An arginine on a loop of the target, just past a short strand, was the most distinctive residue of the site. Around it lay further loops and a helical surface bearing more arginines, a lysine and a histidine. The target was a bacterial transcriptional regulator of the BadM/Rrf2 family, and the binder was a helical miniprotein of 85 residues.

Target sequence: MRLTVYSDYAFRVLIYLGTRQGERATIRGIAECYDISRNHLTKVVHQLGARGYIETVRGKGGGLQLTRDPEGINVGAVLRDTEEGFGLVECMRPEGRGKCRIQGSCRLQGILGEATQAFLAVLDRYTLADLLQNRTALQQLLDGPMGAGGEEGTAGGPARRSTPS

Starting binder sequence: GGGSLESLFDDFMDEFEAFIAADDDEDDRENRKGRREARIERMQRKKEEFEREFAKNGNSEDDRELYRFFLDFYRQFLLLALANS

Backbone model:
């Protein structure tokens, strides 16, 4: 099972904003922090805004912020809002619907649907607050120059690089 | 290098995010009003330029999606720019 880039970046945006409650952010700043495409983040921000997870606030220090406390943001709900059914096999994807001859009588499609619901049931037990339990470590990693300078730090800990380009 | 539409969109988003972060308190009302009017005019020109380019060369699904995002951010800009008028 593979999450889309939009789901991956949606969680990164929410984590970024969650570590900086009381501060507002820009799409440009988040993209530089994670060293990822601004165009991809713009799509993610638009989607999160339409779903009511984030909002834009104007004025000195204005930018993006969460609309609710991290405890009120369910991980499984975010994933449902950013995925189109996970597309495990062709007939479960919008572009593949109706191409399989046995689709109306296929037991595999039903079984994979059950597996998908079990996966989401695990995620439904968690909130953004659970993702932020190590807030201090996250803040240190996000405040570093790594995303702005393009420099690669020598890995001595659990830090991960993500370069979608 | 992105296409011309991507360049115009990036230019618009730079101005949009600068607008969001701008300090528009009421310390200098006449300058604030002038800045708001100039900003609205600049953004309207950017919208017109994007639409001219889209009419000439906007024919992919990616181009149509970019235009939808442009319009949504433009509407958000107008709402915020006019909120205190």
């Amino acid at each position: 099972m593979r999450l889309t880039v939009y789901s991956d970046y949606a969680f990164r945006v929410l984590i970024y904003l969650g570590t900086r409650q009381g501060e507002r952010a820009t799409i440009r700043g988040i993209a530089e922090c994670y060293d990822i495409s601004r165009n991809h983040l713009t799509k993610v921000v638009h989607q999160l805004g339409a779903r009511g997870y984030i909002e834009t606030v104007r004025g000195k220090g204005g930018g993006l912020q969460l609309t609710r406390d991290p405890e009120g943001i369910n991980v499984g709900a975010v994933l449902r809002d950013t995925e189109e059914g996970f597309g495990l096999v062709e007939c479960m994807r919008p572009e593949g619907r109706g191409k399989c001859r046995i689709q109306g009588s296929c037991r595999l499609q039903g079984i994979l649907g059950e597996a998908t619901q079990a996966f989401l049931a695990v995620l439904d037990r968690y909130t953004l607050a659970d993702l932020l339990q190590n807030r201090t470590a996250l803040q240190q990693l996000l405040d570093g120059p790594m995303g702005a300078g393009g420099e690669e730090g020598t890995a001595g800990g659990p830090a991960r690089r993500s370069t979608p380009s | 290098g992105g296409g011309s539409l991507e360049s115009l969109f990036d230019d618009f988003m730079d101005e949009f995010e600068a607008f969001i972060a701008a300090d528009d308190d009421e310390d200098d009302r006449e300058n604030r009003k002038g800045r708001r009017e100039a900003r609205i005019e600049r953004m309207q020109r950017k919208k017109e330029e994007f639409e001219r380019e889209f009419a000439k060369n906007g024919n992919s699904e990616d181009d149509r999606e970019l235009y939808r995002f442009f319009l949504d951010f433009y509407r958000q800009f107008l709402l915020l720019a006019l909120a205190n008028s």

All structures and outcomes described here were computed, and none was confirmed by experiment.

In the starting complex, the binder's first helix ran from target T42, past R38 and the T26 to R28 segment, to the loop carrying that arginine, R58. Its third helix lay against target T42, K43 and H46. Each round mutated the working design, the best found up to that point, and was compared with it.

The first round tried D to E at position 14 and I to M at position 20, and predicted binding dropped. In the first helix, D14 had formed a salt bridge with target R38, while I20 had rested against target T56 and G62 and made a backbone hydrogen bond with G59. The variant could not be placed reliably on the target. The mutations preserved charge and hydrophobicity, which suggested that side-chain length or shape mattered at one or both positions.

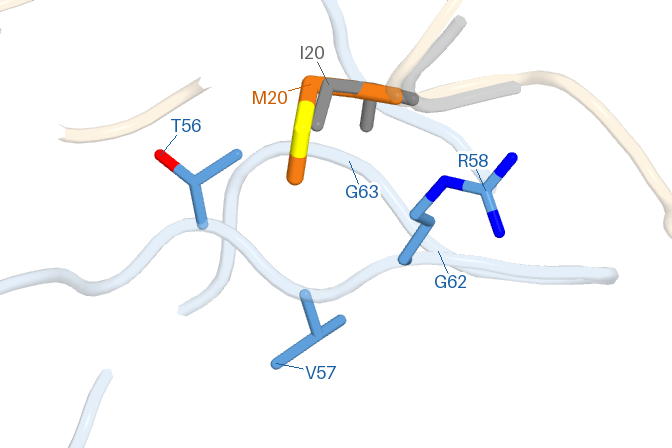
I to M at position 20 beside target T56, R58 and G62, with the old side chain in gray, the new one in orange and target residues in blue. In every panel, a dashed line is a polar contact in that particular model; a bond that most other predictions lack is treated as absent in the text.

The second round combined D to N at position 10, I to N at position 20 and Q to W at position 76, which weakened predicted affinity. Binder D10 had only grazed target R38 and N39, as Q76 in the third helix had grazed T56. No dependable complex emerged. A polar amide may have replaced the packing of I20 poorly, although the lost charge or the bulky tryptophan could also have contributed.

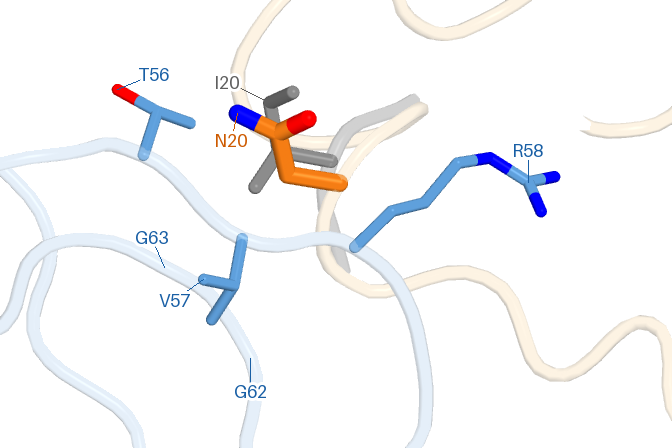
I to N at position 20, with target T56, R58 and G62.

Our model estimated that E to K at position 17, D to T at position 24 and Q to E at position 76 greatly diminished binding. Binder E17 had lain against target T26 and I27, hydrogen bonded to the backbone of I27 and R28, and paired with R38. Lysine cannot accept such hydrogen bonds and would bring positive charge near the arginines. Threonine also removed the loop carboxylate that had paired with target R58. Either loss could explain why the binding mode became uncertain.

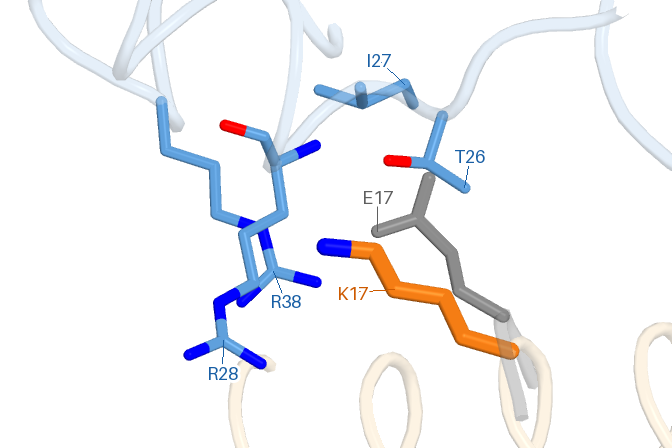
E to K at position 17, overlaid on the earlier pose with target T26, I27, R28 and R38.

Applied together, E to P at position 17, I to S at position 20 and D to L at position 23 were predicted to be highly detrimental, and left no credible pose. Proline removed the carboxylate and probably disturbed the first helix, while serine offered little surface to target T56. Leucine replaced a loop aspartate that had touched target K60.

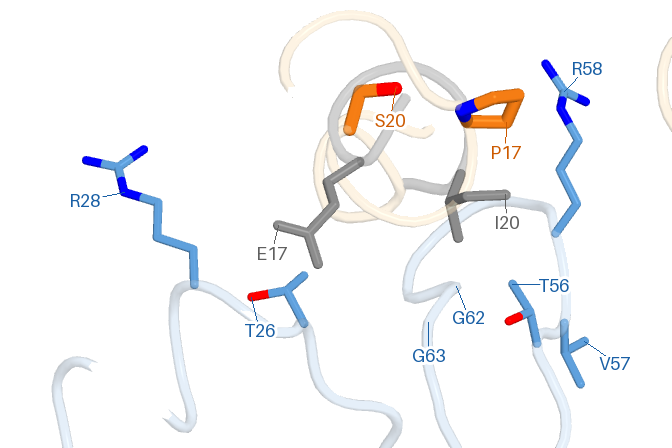
I to S at position 20 and E to P at position 17, overlaid on the earlier pose with target T26, R28, T56 and R58.

The next mutations were E to R at position 17 and I to H at position 20, and the modelled hold on the target became far looser. With no trustworthy complex to inspect, the cause could only be inferred. Arginine reversed the charge facing target R28 and R38, and histidine put a polar ring where an aliphatic side chain had met T56.

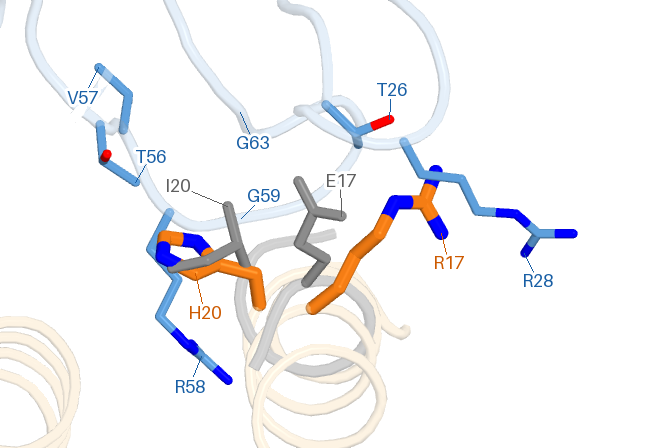
E to R at position 17 and I to H at position 20, overlaid on the earlier pose with target T26, R28, T56 and G59.

The sixth round tried D to R at position 10 and D to Q at position 72; predicted binding fell sharply, and the binder's position was unresolved. The new arginine may have been repelled by target R38. In the third helix, D72 had hydrogen bonded to target H46, a contact that the longer, neutral glutamine might not have reproduced.

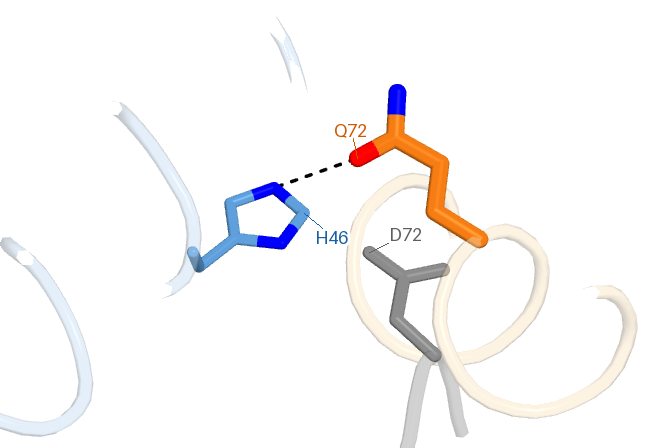
D to Q at position 72, with target H46.

A set comprising E to T at position 17, E to D at position 26 and D to E at position 72 severely weakened predicted affinity, again without a reliable pose. The binder's E26, in a loop, had made no lasting contact. Threonine was probably too short to reach the target backbone as E17 had, and the extra methylene at position 72 may have moved the carboxylate away from target H46.

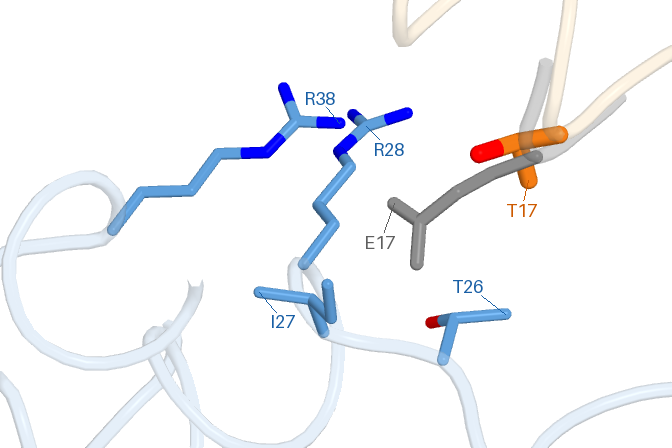
E to T at position 17, overlaid on the earlier pose with target T26, I27, R28 and R38.

By our model's estimate, E to D at both positions 17 and 26 diminished binding, and the placement remained uncertain. Charge was conserved, and position 26 had lacked a stable partner, so the shortening of E17 was the likelier cause. The backbone of target I27 and R28 appeared to require a carboxylate with the reach of glutamate.

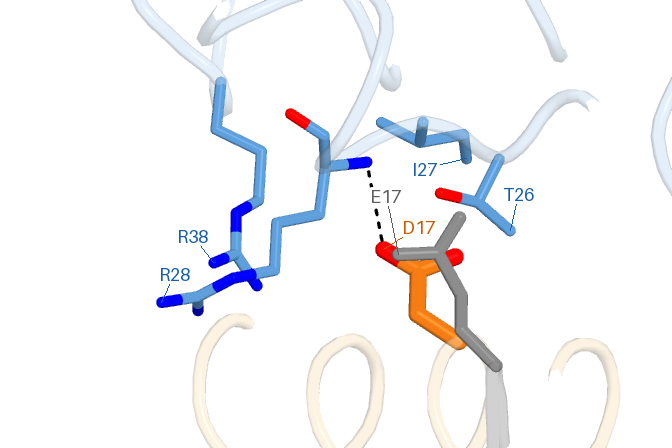
E to D at position 17, with target T26, I27, R28 and R38.

In the ninth round, A to L at position 21 and L to M at position 66 were predicted to be beneficial. Near the end of the first helix, A21 had only brushed the target loop from G59 to G62. Leucine packed against target R24 and T26, with a backbone hydrogen bond to R24. Position 66, in the third helix, had no persistent contact before or after, so the added packing was the more plausible source of the gain. Both mutations entered the working design.

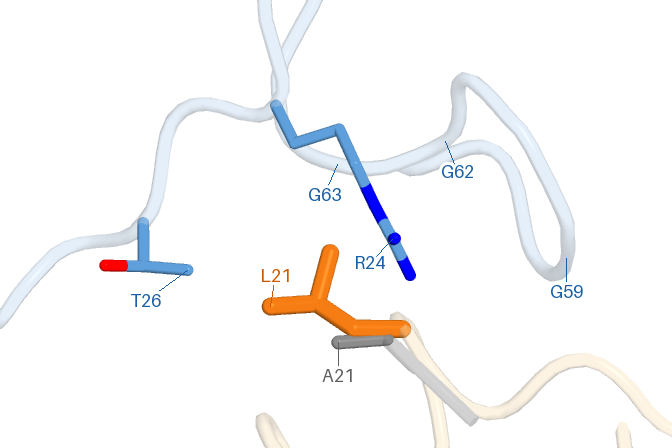
A to L at position 21, with target R24, T26, G59 and G62.

With E to A at position 17, L to D at position 21 and Q to E at position 76, the computed hold became much looser and no convincing complex formed. Alanine could not supply the hydrogen bonds of E17, and aspartate removed the hydrophobic surface just gained against target R24 and T26. The mutation at 76 also altered a glutamine that now hydrogen bonded to target T56.

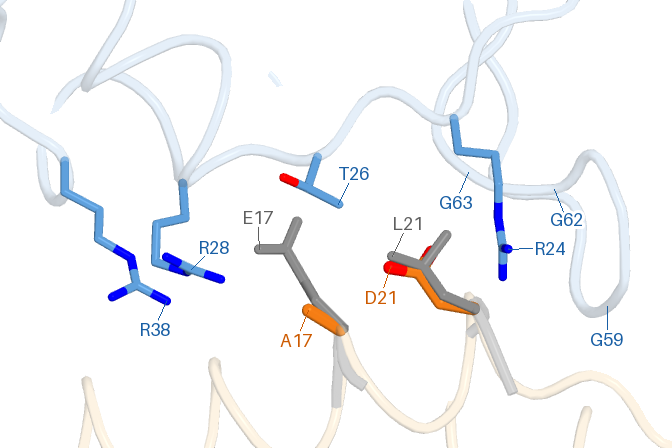
L to D at position 21 and E to A at position 17, overlaid on the earlier pose with target R24, T26, R28 and R38.

The eleventh round tried I to V at position 20, A to E at position 22 and F to I at position 69, and predicted binding rose substantially. Valine gave up the contact that I20 had by then made with target R58, but retained the T56 packing and the G59 backbone bond. In the loop, E22 formed a salt bridge with R58, which alanine had scarcely reached. I69 lay against target K43 and H46, as phenylalanine had. Elsewhere, binder F16 settled against T56, binder R39 no longer sat near the like charge of R58, and binder E65 lost its packing on K43. Better charge complementarity around R58 was a plausible explanation, although no mutation was isolated. All three were carried forward.

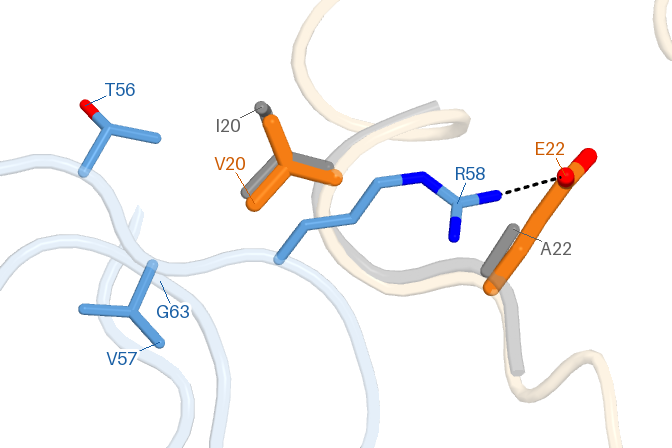
I to V at position 20 and A to E at position 22, with target T56, V57 and R58.

Mutating D to S at position 14 and F to I at position 16 markedly weakened predicted affinity. D14 had been forming salt bridges with target R28 and R38, whereas serine managed only a hydrogen bond to R38. Isoleucine failed to maintain the contact of F16 with target T56. Binder D10 and Q76 also lost their contacts, and new packing of binder M13 on target T42 evidently did not compensate.

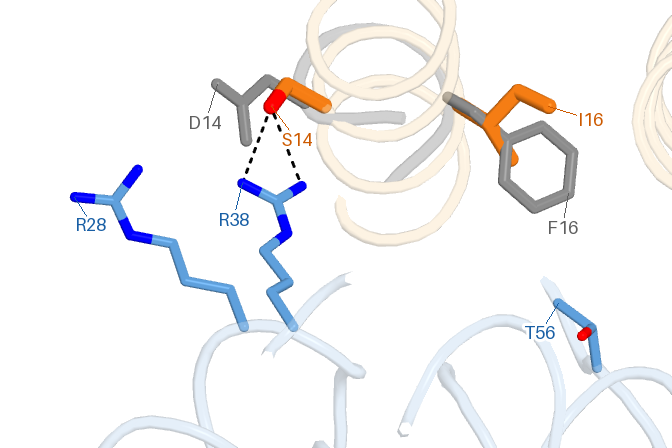
D to S at position 14 and F to I at position 16, with target R28, R38 and T56.

Our model estimated that A to R at position 38, D to E at position 62 and L to M at position 80 scarcely changed binding. The first two, in the binder's second and third helices, had no sustained contact with the target. M80 extended the leucine's packing from target R58 to T56, but the hydrogen bond from binder Q76 to T56 disappeared, perhaps offsetting it. The working design was retained.

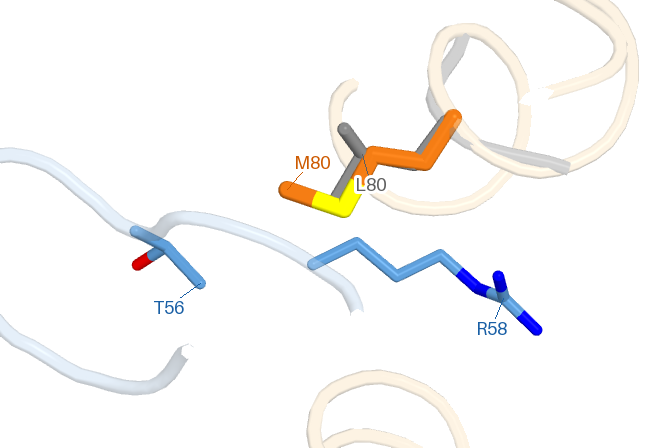
L to M at position 80, with target T56 and R58.

Applied to this binder, D to E at position 10 and Q to R at position 44 were predicted to be roughly neutral, and were not kept. Glutamate exchanged packing on target R38 for packing and a hydrogen bond with N39, apparently an even trade. Position 44, in the second helix, stayed clear of the target.

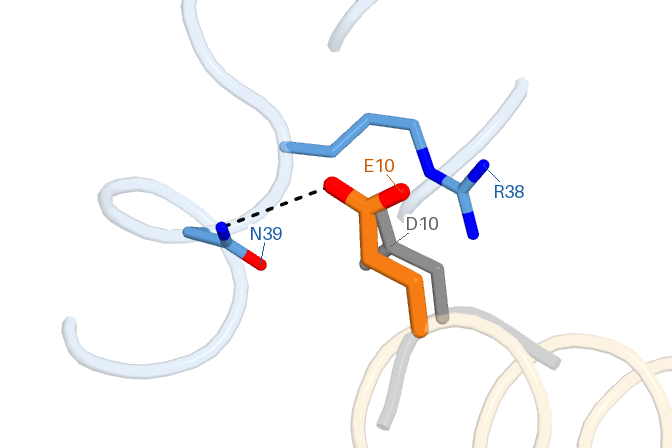
D to E at position 10, with target R38 and N39.

The following mutations were D to E at positions 10 and 62 and A to D at position 18, and the modelled hold was neither appreciably tighter nor looser. E10 kept the packing on target R38 and added a salt bridge, D18 in the first helix paired with target R28, and position 62 remained uninvolved. These pairs may have added little because D14 already engaged both arginines. None was adopted.

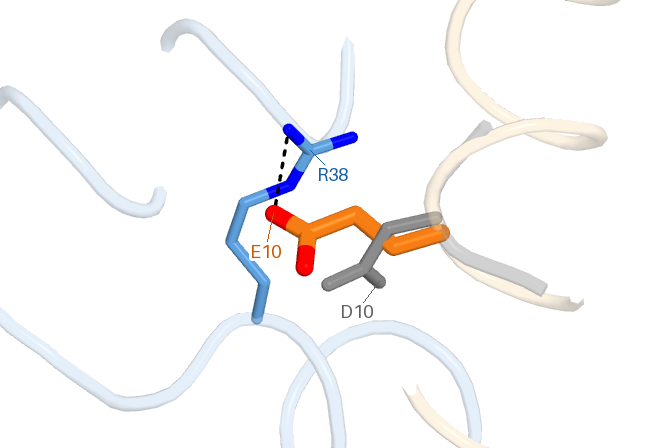
D to E at position 10, with target R38.

The sixteenth round tried E to K at position 17 and I to V at position 69; predicted binding dropped steeply, and no reliable pose was found. As before, lysine could not replace the glutamate's hydrogen bonds to the backbone of target I27 and R28. The smaller valine may also have reduced packing against target K43 and H46.

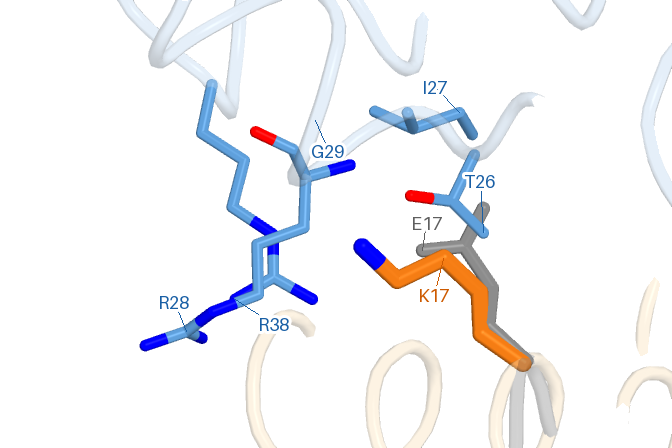
E to K at position 17, overlaid on the earlier pose with target T26, I27, R28 and R38.

Combining D to E at position 10, A to D at position 18 and N to S at position 84 left predicted affinity essentially as it was, so the working design stood. D18 again paired with target R28, while E10 merely rested against R38. Near the binder's C terminus, S84 made only a glancing contact with target R58. The varying contacts of E10 across rounds suggested that it had no firm partner.

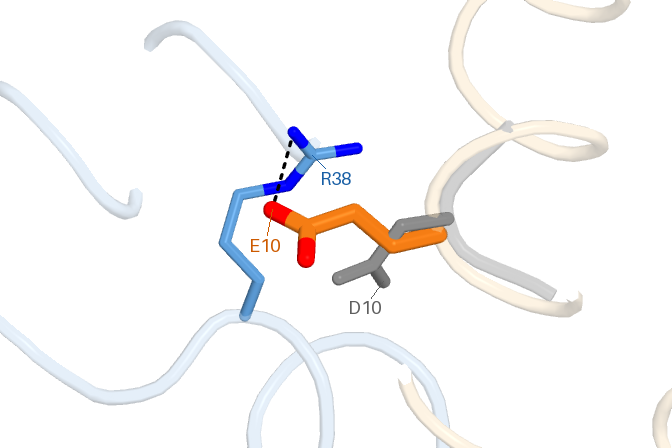
D to E at position 10, beside target R38.

Our model estimated that D to A at position 24 and F to L at position 73 strongly diminished binding. Alanine abolished the salt bridge with target R58. In the third helix, F73 had covered target T42 and H46, whereas leucine only skimmed T42. Binder E65 regained its packing on target K43, but the lost ion pair, the lost aromatic surface or both seemed to outweigh it.

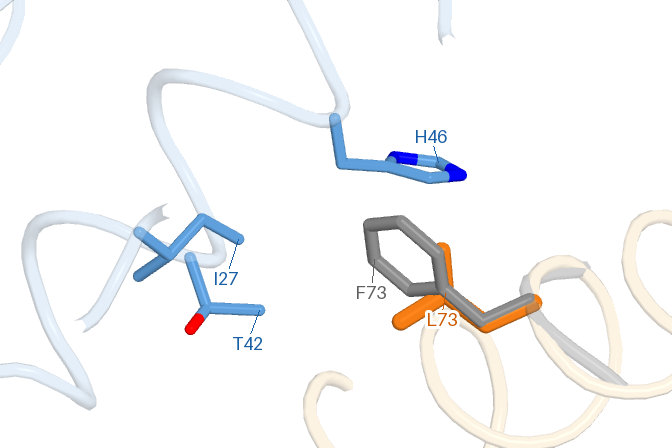
F to L at position 73, with target I27, T42 and H46.

The best design overall was that of the eleventh round, which differed from the start by V20, L21, E22, M66 and I69. It was predicted to bind far better, with a confidently modelled interface.

Final binder sequence: GGGSLESLFDDFMDEFEAFVLEDDDEDDRENRKGRREARIERMQRKKEEFEREFAKNGNSEDDREMYRIFLDFYRQFLLLALANS

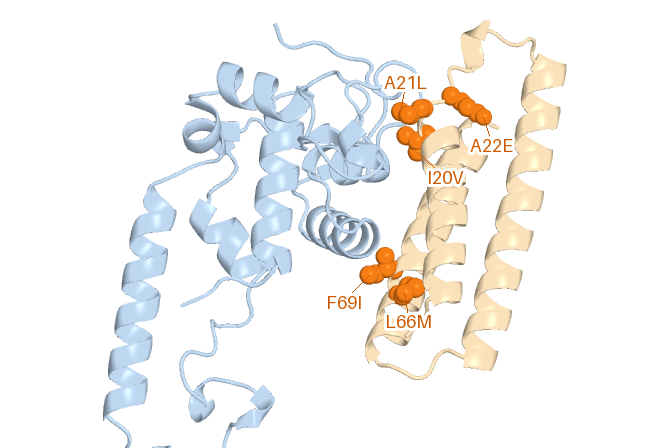
The final complex, with the target in pale blue, the binder in pale orange and side chains that differ from the start as orange spheres.

Against this target, the predictions favored precisely placed carboxylates among hydrophobic side chains. The most consistent preference was for glutamate at binder position 17, facing the backbone of target I27 and R28. Every variant that replaced it fared worse, even with aspartate, although each carried other mutations. Binder D14 served target R28 and R38, E22 and D24 served R58, and D72 served H46. Further acidic contacts from positions 10 and 18 brought no clear predicted gain.

For packing, the predictions favored a small branched aliphatic residue at binder position 20 and phenylalanine at 16 against target T56, leucine at 21 against R24 and T26, isoleucine at 69 against K43 and H46, and phenylalanine at 73 against T42 and H46. They disfavored variants that placed positive charge near the target's arginines, removed or resized the carboxylates at 14, 17, 24 or 72, put polar residues or methionine at 20, or replaced either of those phenylalanines with a smaller side chain.